The target was the protein component of ribonuclease P from Eggerthellaceae, part of the enzyme that trims precursor tRNAs. The site ran from a helix near the N terminus onto neighbouring strands and a lysine-rich turn, mixing hydrophobic side chains with positive charges.

Target sequence: MRNTIKSSTEISSIFTHGKRYNTSGMTLIVLDAQHGPSGRVAFIAGKKNGNAVWRNAAKRRMRALCADFGGSISGLDIVFLAKRRILQLPYQKLQNEGMKIMRSLRKEEAQRNEQEA

Starting binder, a 117-residue nanobody: EVQLVESGGGLVQTGGSLRLSCTASGSTFSVLYMGWYRQVPGTQYELVAGIFDFADPVYEDSVKGRFTISRDNAKNTLYLQMNSLKPEDTGMYYCAGYFEDGVPASWGQGTQVTVSS

The two are predicted to dock like this:
Amino acid sequence: MRNTIKSSTEISSIFTHGKRYNTSGMTLIVLDAQHGPSGRVAFIAGKKNGNAVWRNAAKRRMRALCADFGGSISGLDIVFLAKRRILQLPYQKLQNEGMKIMRSLRKEEAQRNEQEA
Amino acid sequence: EVQLVESGGGLVQTGGSLRLSCTASGSTFSVLYMGWYRQVPGTQYELVAGIFDFADPVYEDSVKGRFTISRDNAKNTLYLQMNSLKPEDTGMYYCAGYFEDGVPASWGQGTQVTVSS
């Protein structure tokens, strides 16, 4: 379904150079990483926001949202970063907010690919 | 708002050591990631080392084994222990932080590190 970002070095690069898209329940941090044709994702829930139960639930929710968005985007690395309130907000709100960002990103990448063809 | 103040730079001979400090004030924000960056004038910022709340620290290849990043959460202070310094380590060193609520920390004014032959 989607490639996962596995390296702490790659995650650090995304935090450093990536563009932030803020929502009520999560932040998307996006980097044009040029790592080949498929995109990659990571799901991060900080230890300071909750225990292992909360962190696992937050990551599961973001994985479900990512699937609703159609998965990764070719040519992009995307970090999904949970905010403390992600489990307290209505799923539909998270879905609607995230979908707007993801659709905009897909449009931008499609236009880039056409110019490179 | 979190403010970052770097200190501990100076002039040192090749092979010498320095310990940089970065103190965060306004610690009402949860810090997810902090990093040390360096810049030689006319170049882009280069990640030196980074530390996460959720993963192992990351180091730029040329500093591995010589530099150690650490954090003292009680003092809201990030450290960079720099051993076996080389002239190539010369530059302005900055710390930066990123928070889960989408608020980037300000970069400080930096601290100069100069390594002489």

Residue numbers run sequentially along each chain and follow no antibody scheme. Every structure and binding effect here, however plausible, is a prediction and was not measured.

In the starting model, the binder's L32 and Y33 (CDR1), F52 and F54 (CDR2) and Y98 (CDR3) surrounded the target's F15. Framework residue Y37 hydrogen-bonded to the target's T16, while the binder's E100 formed a salt bridge with the target's R84. This was the initial baseline, meaning the best design so far, from which each new design was made and against which it was judged.

The first design combined S to D at position 30, in CDR1, with F to L at position 52, in CDR2. Binding-wise, this variant was predicted to be impaired. S30 had rested against the target's K48, and F52 had covered S8, I11, S12 and F15 on the target helix. An aspartate near a lysine sounds attractive, but the variant had no reliable placement on the target, and this pair alone could not show which mutation was responsible.

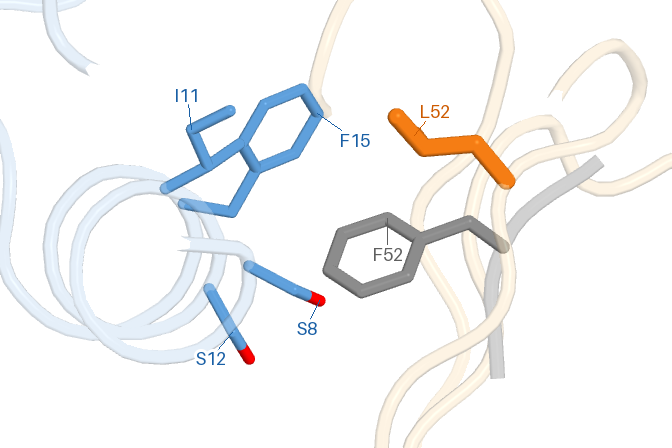
F to L at position 52 beside the target's S8, I11, S12 and F15, with the old side chain gray, the new one orange and target residues blue. Throughout, dashed lines are the polar contacts of just the one model drawn; the text goes by what most predictions agree on, which may be fewer bonds.

The sequence containing F to D at position 54, in CDR2, was predicted to bind the target more loosely. F54 had sat against the target's I11, F15 and I44, an entirely hydrophobic patch, and without it the model found no convincing complex. Burying a carboxylate among such residues would probably cost its hydration and offer little in return.

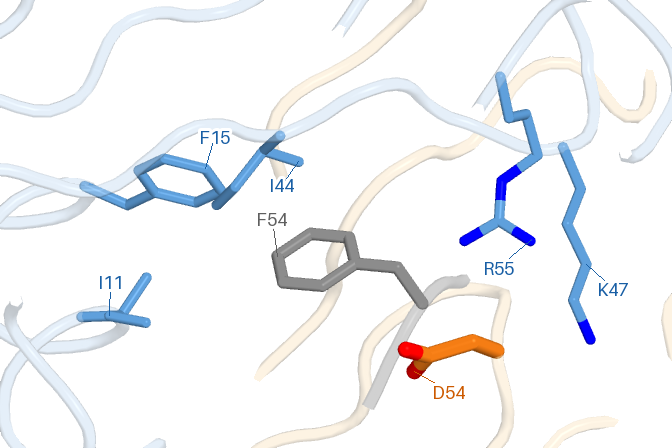
F to D at position 54, with the target's I11, F15, I44, K47 and R55.

On its own, F to L at position 52 was expected to weaken binding. The docking again became uncertain, so this mutation was enough to cause trouble without the change at position 30. Leucine is hydrophobic too, but it may lack the broad, flat face that phenylalanine laid along the target helix.

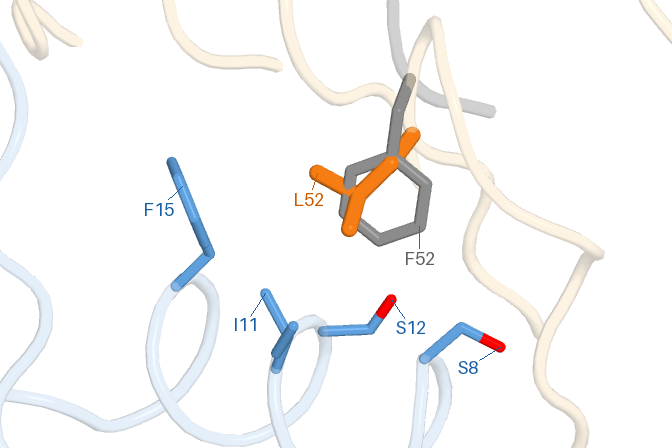
F to L at position 52, with the target's S8, I11, S12 and F15.

Next came P to W at position 104, in CDR3, and predicted binding was greatly improved. The proline had made no consistent contact, whereas tryptophan reached the target's F15, T16 and R20. The binder's L32 also picked up the target's I44. A large ring can cover hydrophobic surface and lie along an arginine, which plausibly turned an idle position into a useful one. This design became the baseline.

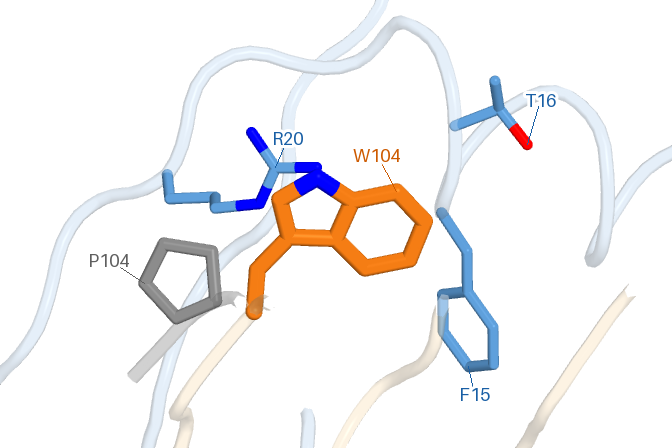
P to W at position 104, with the target's F15, T16 and R20.

The sequence containing Y to F at position 98, in CDR3, bound with about the same predicted tightness. In the baseline, Y98 touched the target's F15, R20, I29 and L81 and hydrogen-bonded to R20. Phenylalanine kept that packing and lost the hydrogen bond, with small contact changes in the other loops. The hydroxyl therefore seemed dispensable, and the baseline kept its tyrosine.

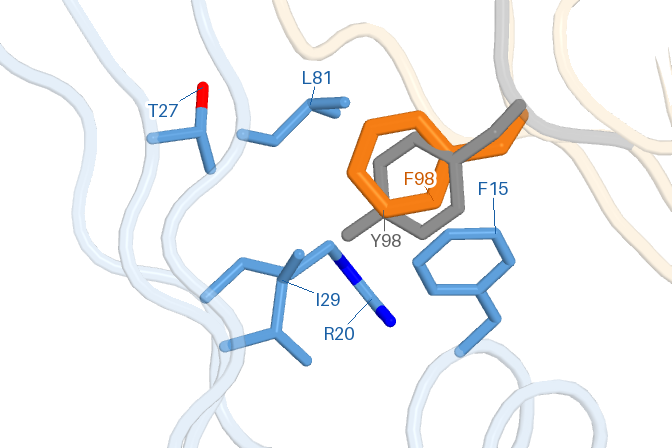
Y to F at position 98, with the target's F15, R20, I29 and L81.

D to I at position 53, in CDR2, was expected to weaken binding severely. D53 had nestled against the target's G46 and K47 and hydrogen-bonded to the backbone of K47 and K48. An isoleucine side chain can neither accept those bonds nor complement the lysines' charge, which may be why the variant had no dependable binding position.

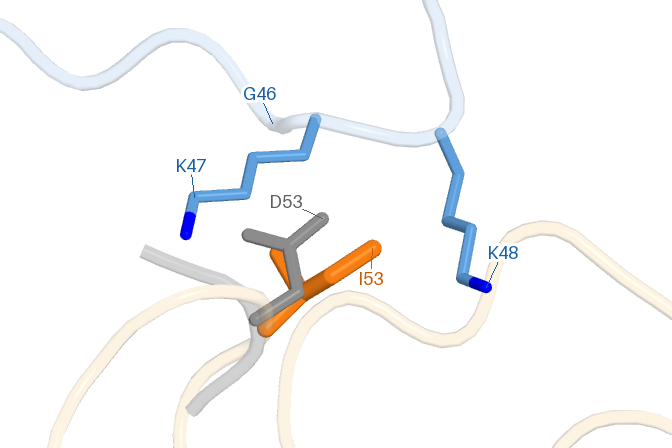
D to I at position 53, overlaid on the baseline pose with the target's G46, K47 and K48.

Another design paired Y to R at position 33, in CDR1, with F to W at position 52. In the prediction, its binding was badly impaired. Y33 had hydrogen-bonded to the target's S12 and leaned on S12 and F15, while F52 lay against S8, S12 and F15. No trustworthy complex emerged. The added charge, the bulkier ring or both could have disturbed this shared stretch of helix.

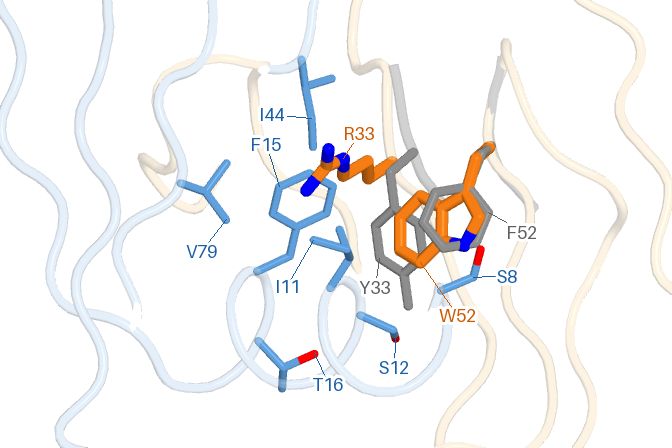
Y to R at position 33 and F to W at position 52, overlaid on the baseline pose with the target's S8, I11, S12, F15 and T16.

The sequence containing F to I at position 52 and D to V at position 53 was predicted to bind far more loosely. It gave up both the ring on the target helix and the carboxylate beside the target's K47 and K48, and it could not be placed with confidence. Each mutation resembled an earlier unfavorable one, though their separate shares remained unknown.

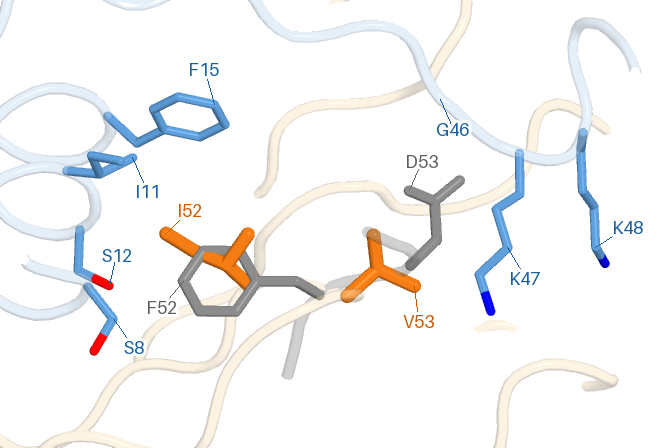
F to I at position 52 and D to V at position 53, with the target's S8, I11, S12, F15, G46, K47 and K48.

Y to G at position 98 was expected to weaken binding drastically. Glycine left no side chain to meet the target's F15, R20, I29 and L81, and the model no longer settled on a credible pose. Since losing just the hydroxyl had made little difference, the likely problem was lost hydrophobic bulk, perhaps along with a floppier CDR3.

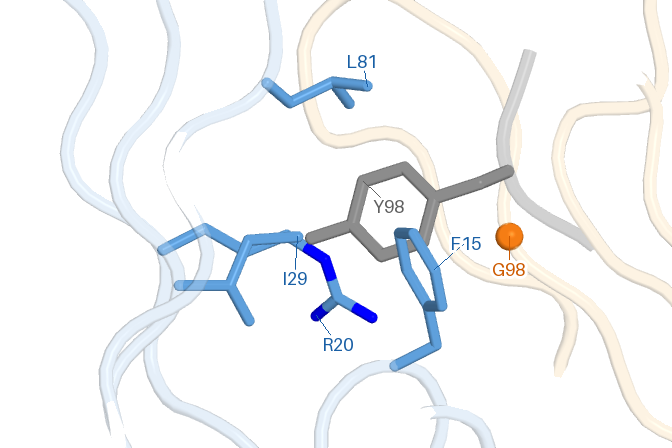
Y to G at position 98, with the target's F15, R20, I29 and L81.

With Y to R at position 33 as the only mutation, modelled binding was heavily impaired. The tyrosine's packing on the target's S12 and F15 and its hydrogen bond to S12 gave way to an unresolved interface. A flexible cation probably made a poor substitute for a ring, especially against an already basic target. This mutation could have accounted for the earlier pair's result, leaving tryptophan at position 52 unjudged.

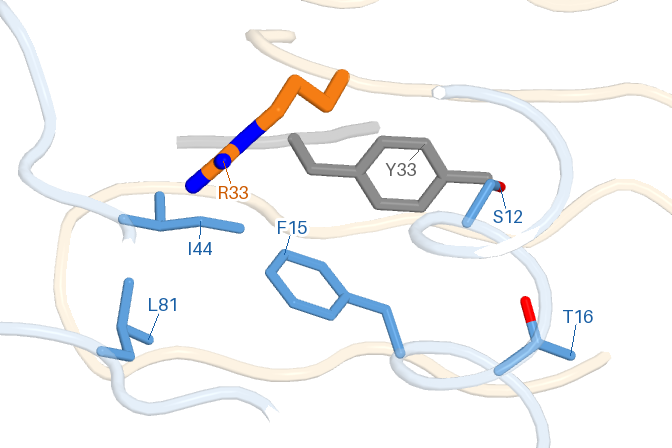
Y to R at position 33, with the target's S12, F15, T16, I44 and L81.

The sequence containing G to Q at position 102, in CDR3, was predicted to bind more tightly. Glycine had only grazed the target's N22 and T27, while glutamine hydrogen-bonded through its own backbone to the target's R20. The whole binder shifted, so that F52 and F54 gained the target's I11, while F52 left F15 and Y33 lost its bond to S12. Because the new bond came from the backbone, the benefit may have reflected loop shape more than glutamine's amide. This became the baseline, carrying W104 and Q102.

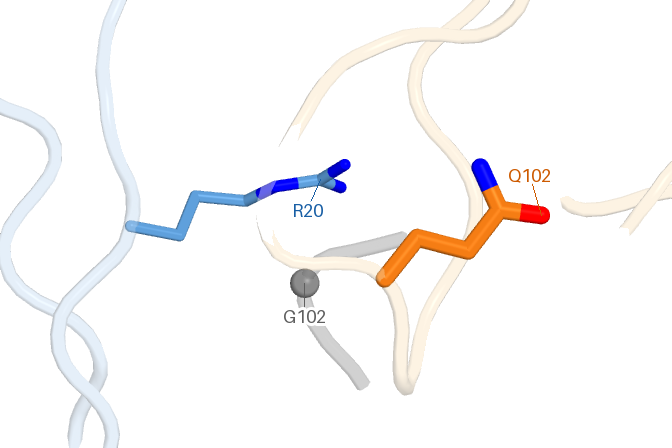
G to Q at position 102, with the old binder overlaid on the new pose and the target's R20 shown.

V to T at position 103, in CDR3, was expected to weaken binding. Valine had rested on the target's K19 and shared a backbone-to-backbone hydrogen bond with R20, but threonine held no lasting contact. The binder's W104 also lost the target's G18, and contacts regained by Y33 and F52 did not make up the difference. The two side chains are similar in shape, so valine's nonpolar methyl probably helped hold the loop against the lysine's hydrocarbon stem.

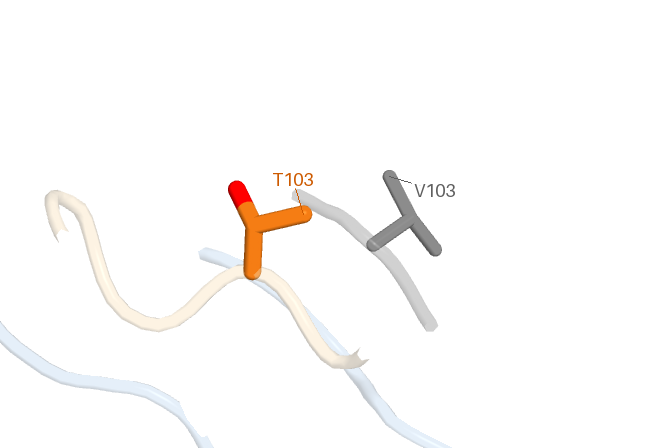
V to T at position 103, with the old binder overlaid on the new pose and no target residue near enough to be drawn.

F to D at position 54 was then made in the current baseline, where predicted binding was sharply impaired. F54 had again been lying against the target's I11, F15 and I44, and the aspartate variant had no clear docking position. The added CDR3 contacts apparently could not compensate for putting a charge in this patch.

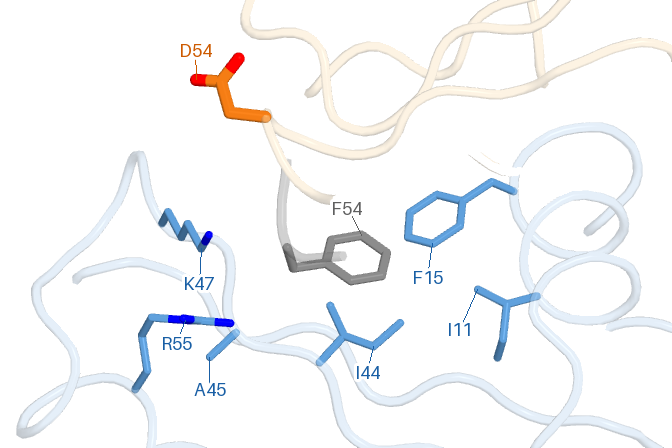
F to D at position 54, overlaid on the baseline pose with the target's I11, F15, I44, K47 and R55.

The sequence containing W to V at position 104 bound far more loosely in the prediction. Since the pose shift, tryptophan had lain against the target's G18 and K19, with a hydrogen bond from its backbone to R20. Valine merely brushed R20. Like the original proline, it was probably too short to reach across this surface.

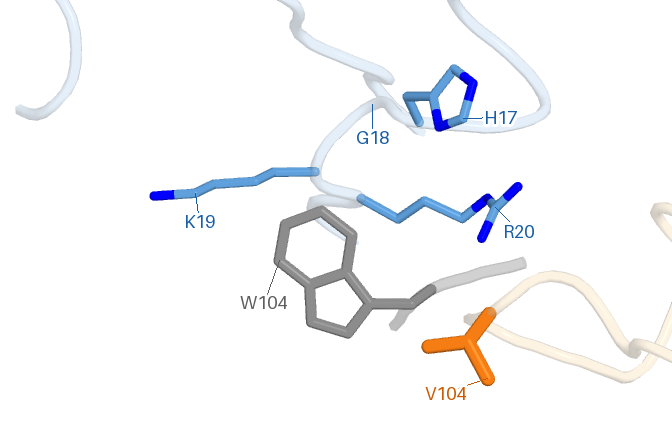
W to V at position 104, with the target's H17, G18, K19 and R20.

Together, F to D at position 54 and V to T at position 103 were expected to weaken binding greatly. One removed the ring from the target's I11, F15 and I44, and the other altered the residue lying along K19 and R20. No reliable complex was found, in keeping with each mutation's effect alone.

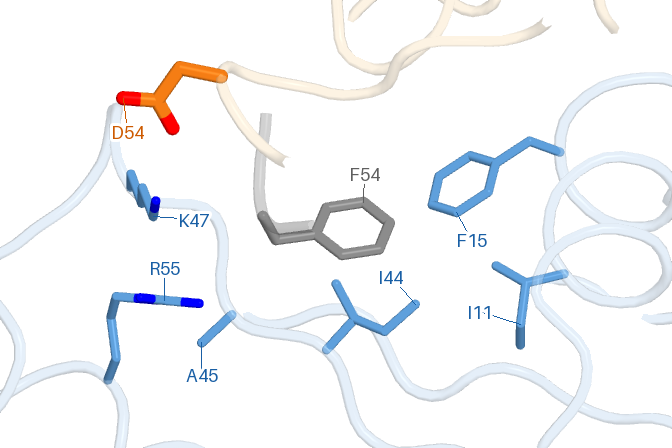
F to D at position 54, overlaid on the baseline pose with the target's I11, F15, I44, K47 and R55.

Y to L at position 98 was combined with W to R at position 104, and predicted binding was improved. Leucine kept the target's F15 but gave up R20, I29 and L81. Arginine kept K19 but lost G18 and the backbone bond to R20. Elsewhere, the binder's D53 formed a salt bridge with the target's K48, F52 returned to F15 and F54 reached L81, while L32 lost K48 and L81. The mutated residues' own contacts did not explain the gain, which may have come from CDR2 seating better, and neither mutation could be credited alone.

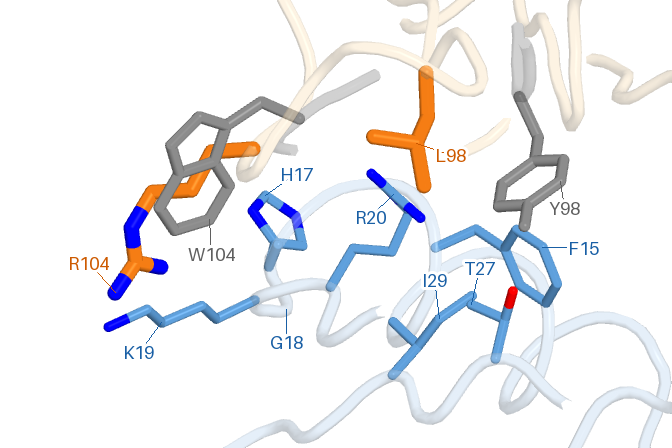
Y to L at position 98 and W to R at position 104, with the target's F15, G18, K19, R20 and I29.

That design was the best overall and was predicted to bind far better than the start, with a confidently modelled interface. It differed from the starting nanobody by L98, Q102 and R104, all in CDR3.

Final sequence: EVQLVESGGGLVQTGGSLRLSCTASGSTFSVLYMGWYRQVPGTQYELVAGIFDFADPVYEDSVKGRFTISRDNAKNTLYLQMNSLKPEDTGMYYCAGLFEDQVRASWGQGTQVTVSS

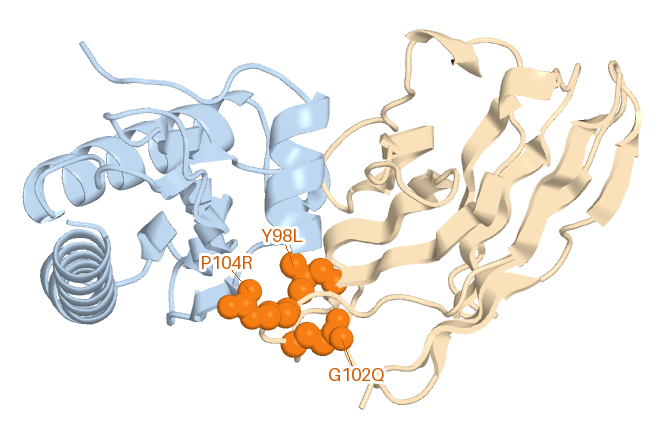
The whole final complex, with the target pale blue, the binder pale orange and the side chains that differ from the start as orange spheres.

Against this target, the predictions favored a hydrophobic collar around its F15, made of rings at binder positions 33, 52 and 54 and a sizeable nonpolar side chain at 98. Tyrosine and phenylalanine both served at 98, as did leucine when paired with R104. They also favored aspartate at binder position 53, beside the target's K47 and K48. Along the target's K19 and R20, they preferred a CDR3 making backbone hydrogen bonds, with glutamine over glycine at 102, valine at 103 and a long side chain at 104, either tryptophan or, with L98, arginine.

The changes to avoid, by the same predictions, were arginine at binder position 33, aspartate at 54, an aliphatic replacement at 52 or 53, glycine at 98, threonine at 103 and a short side chain at 104.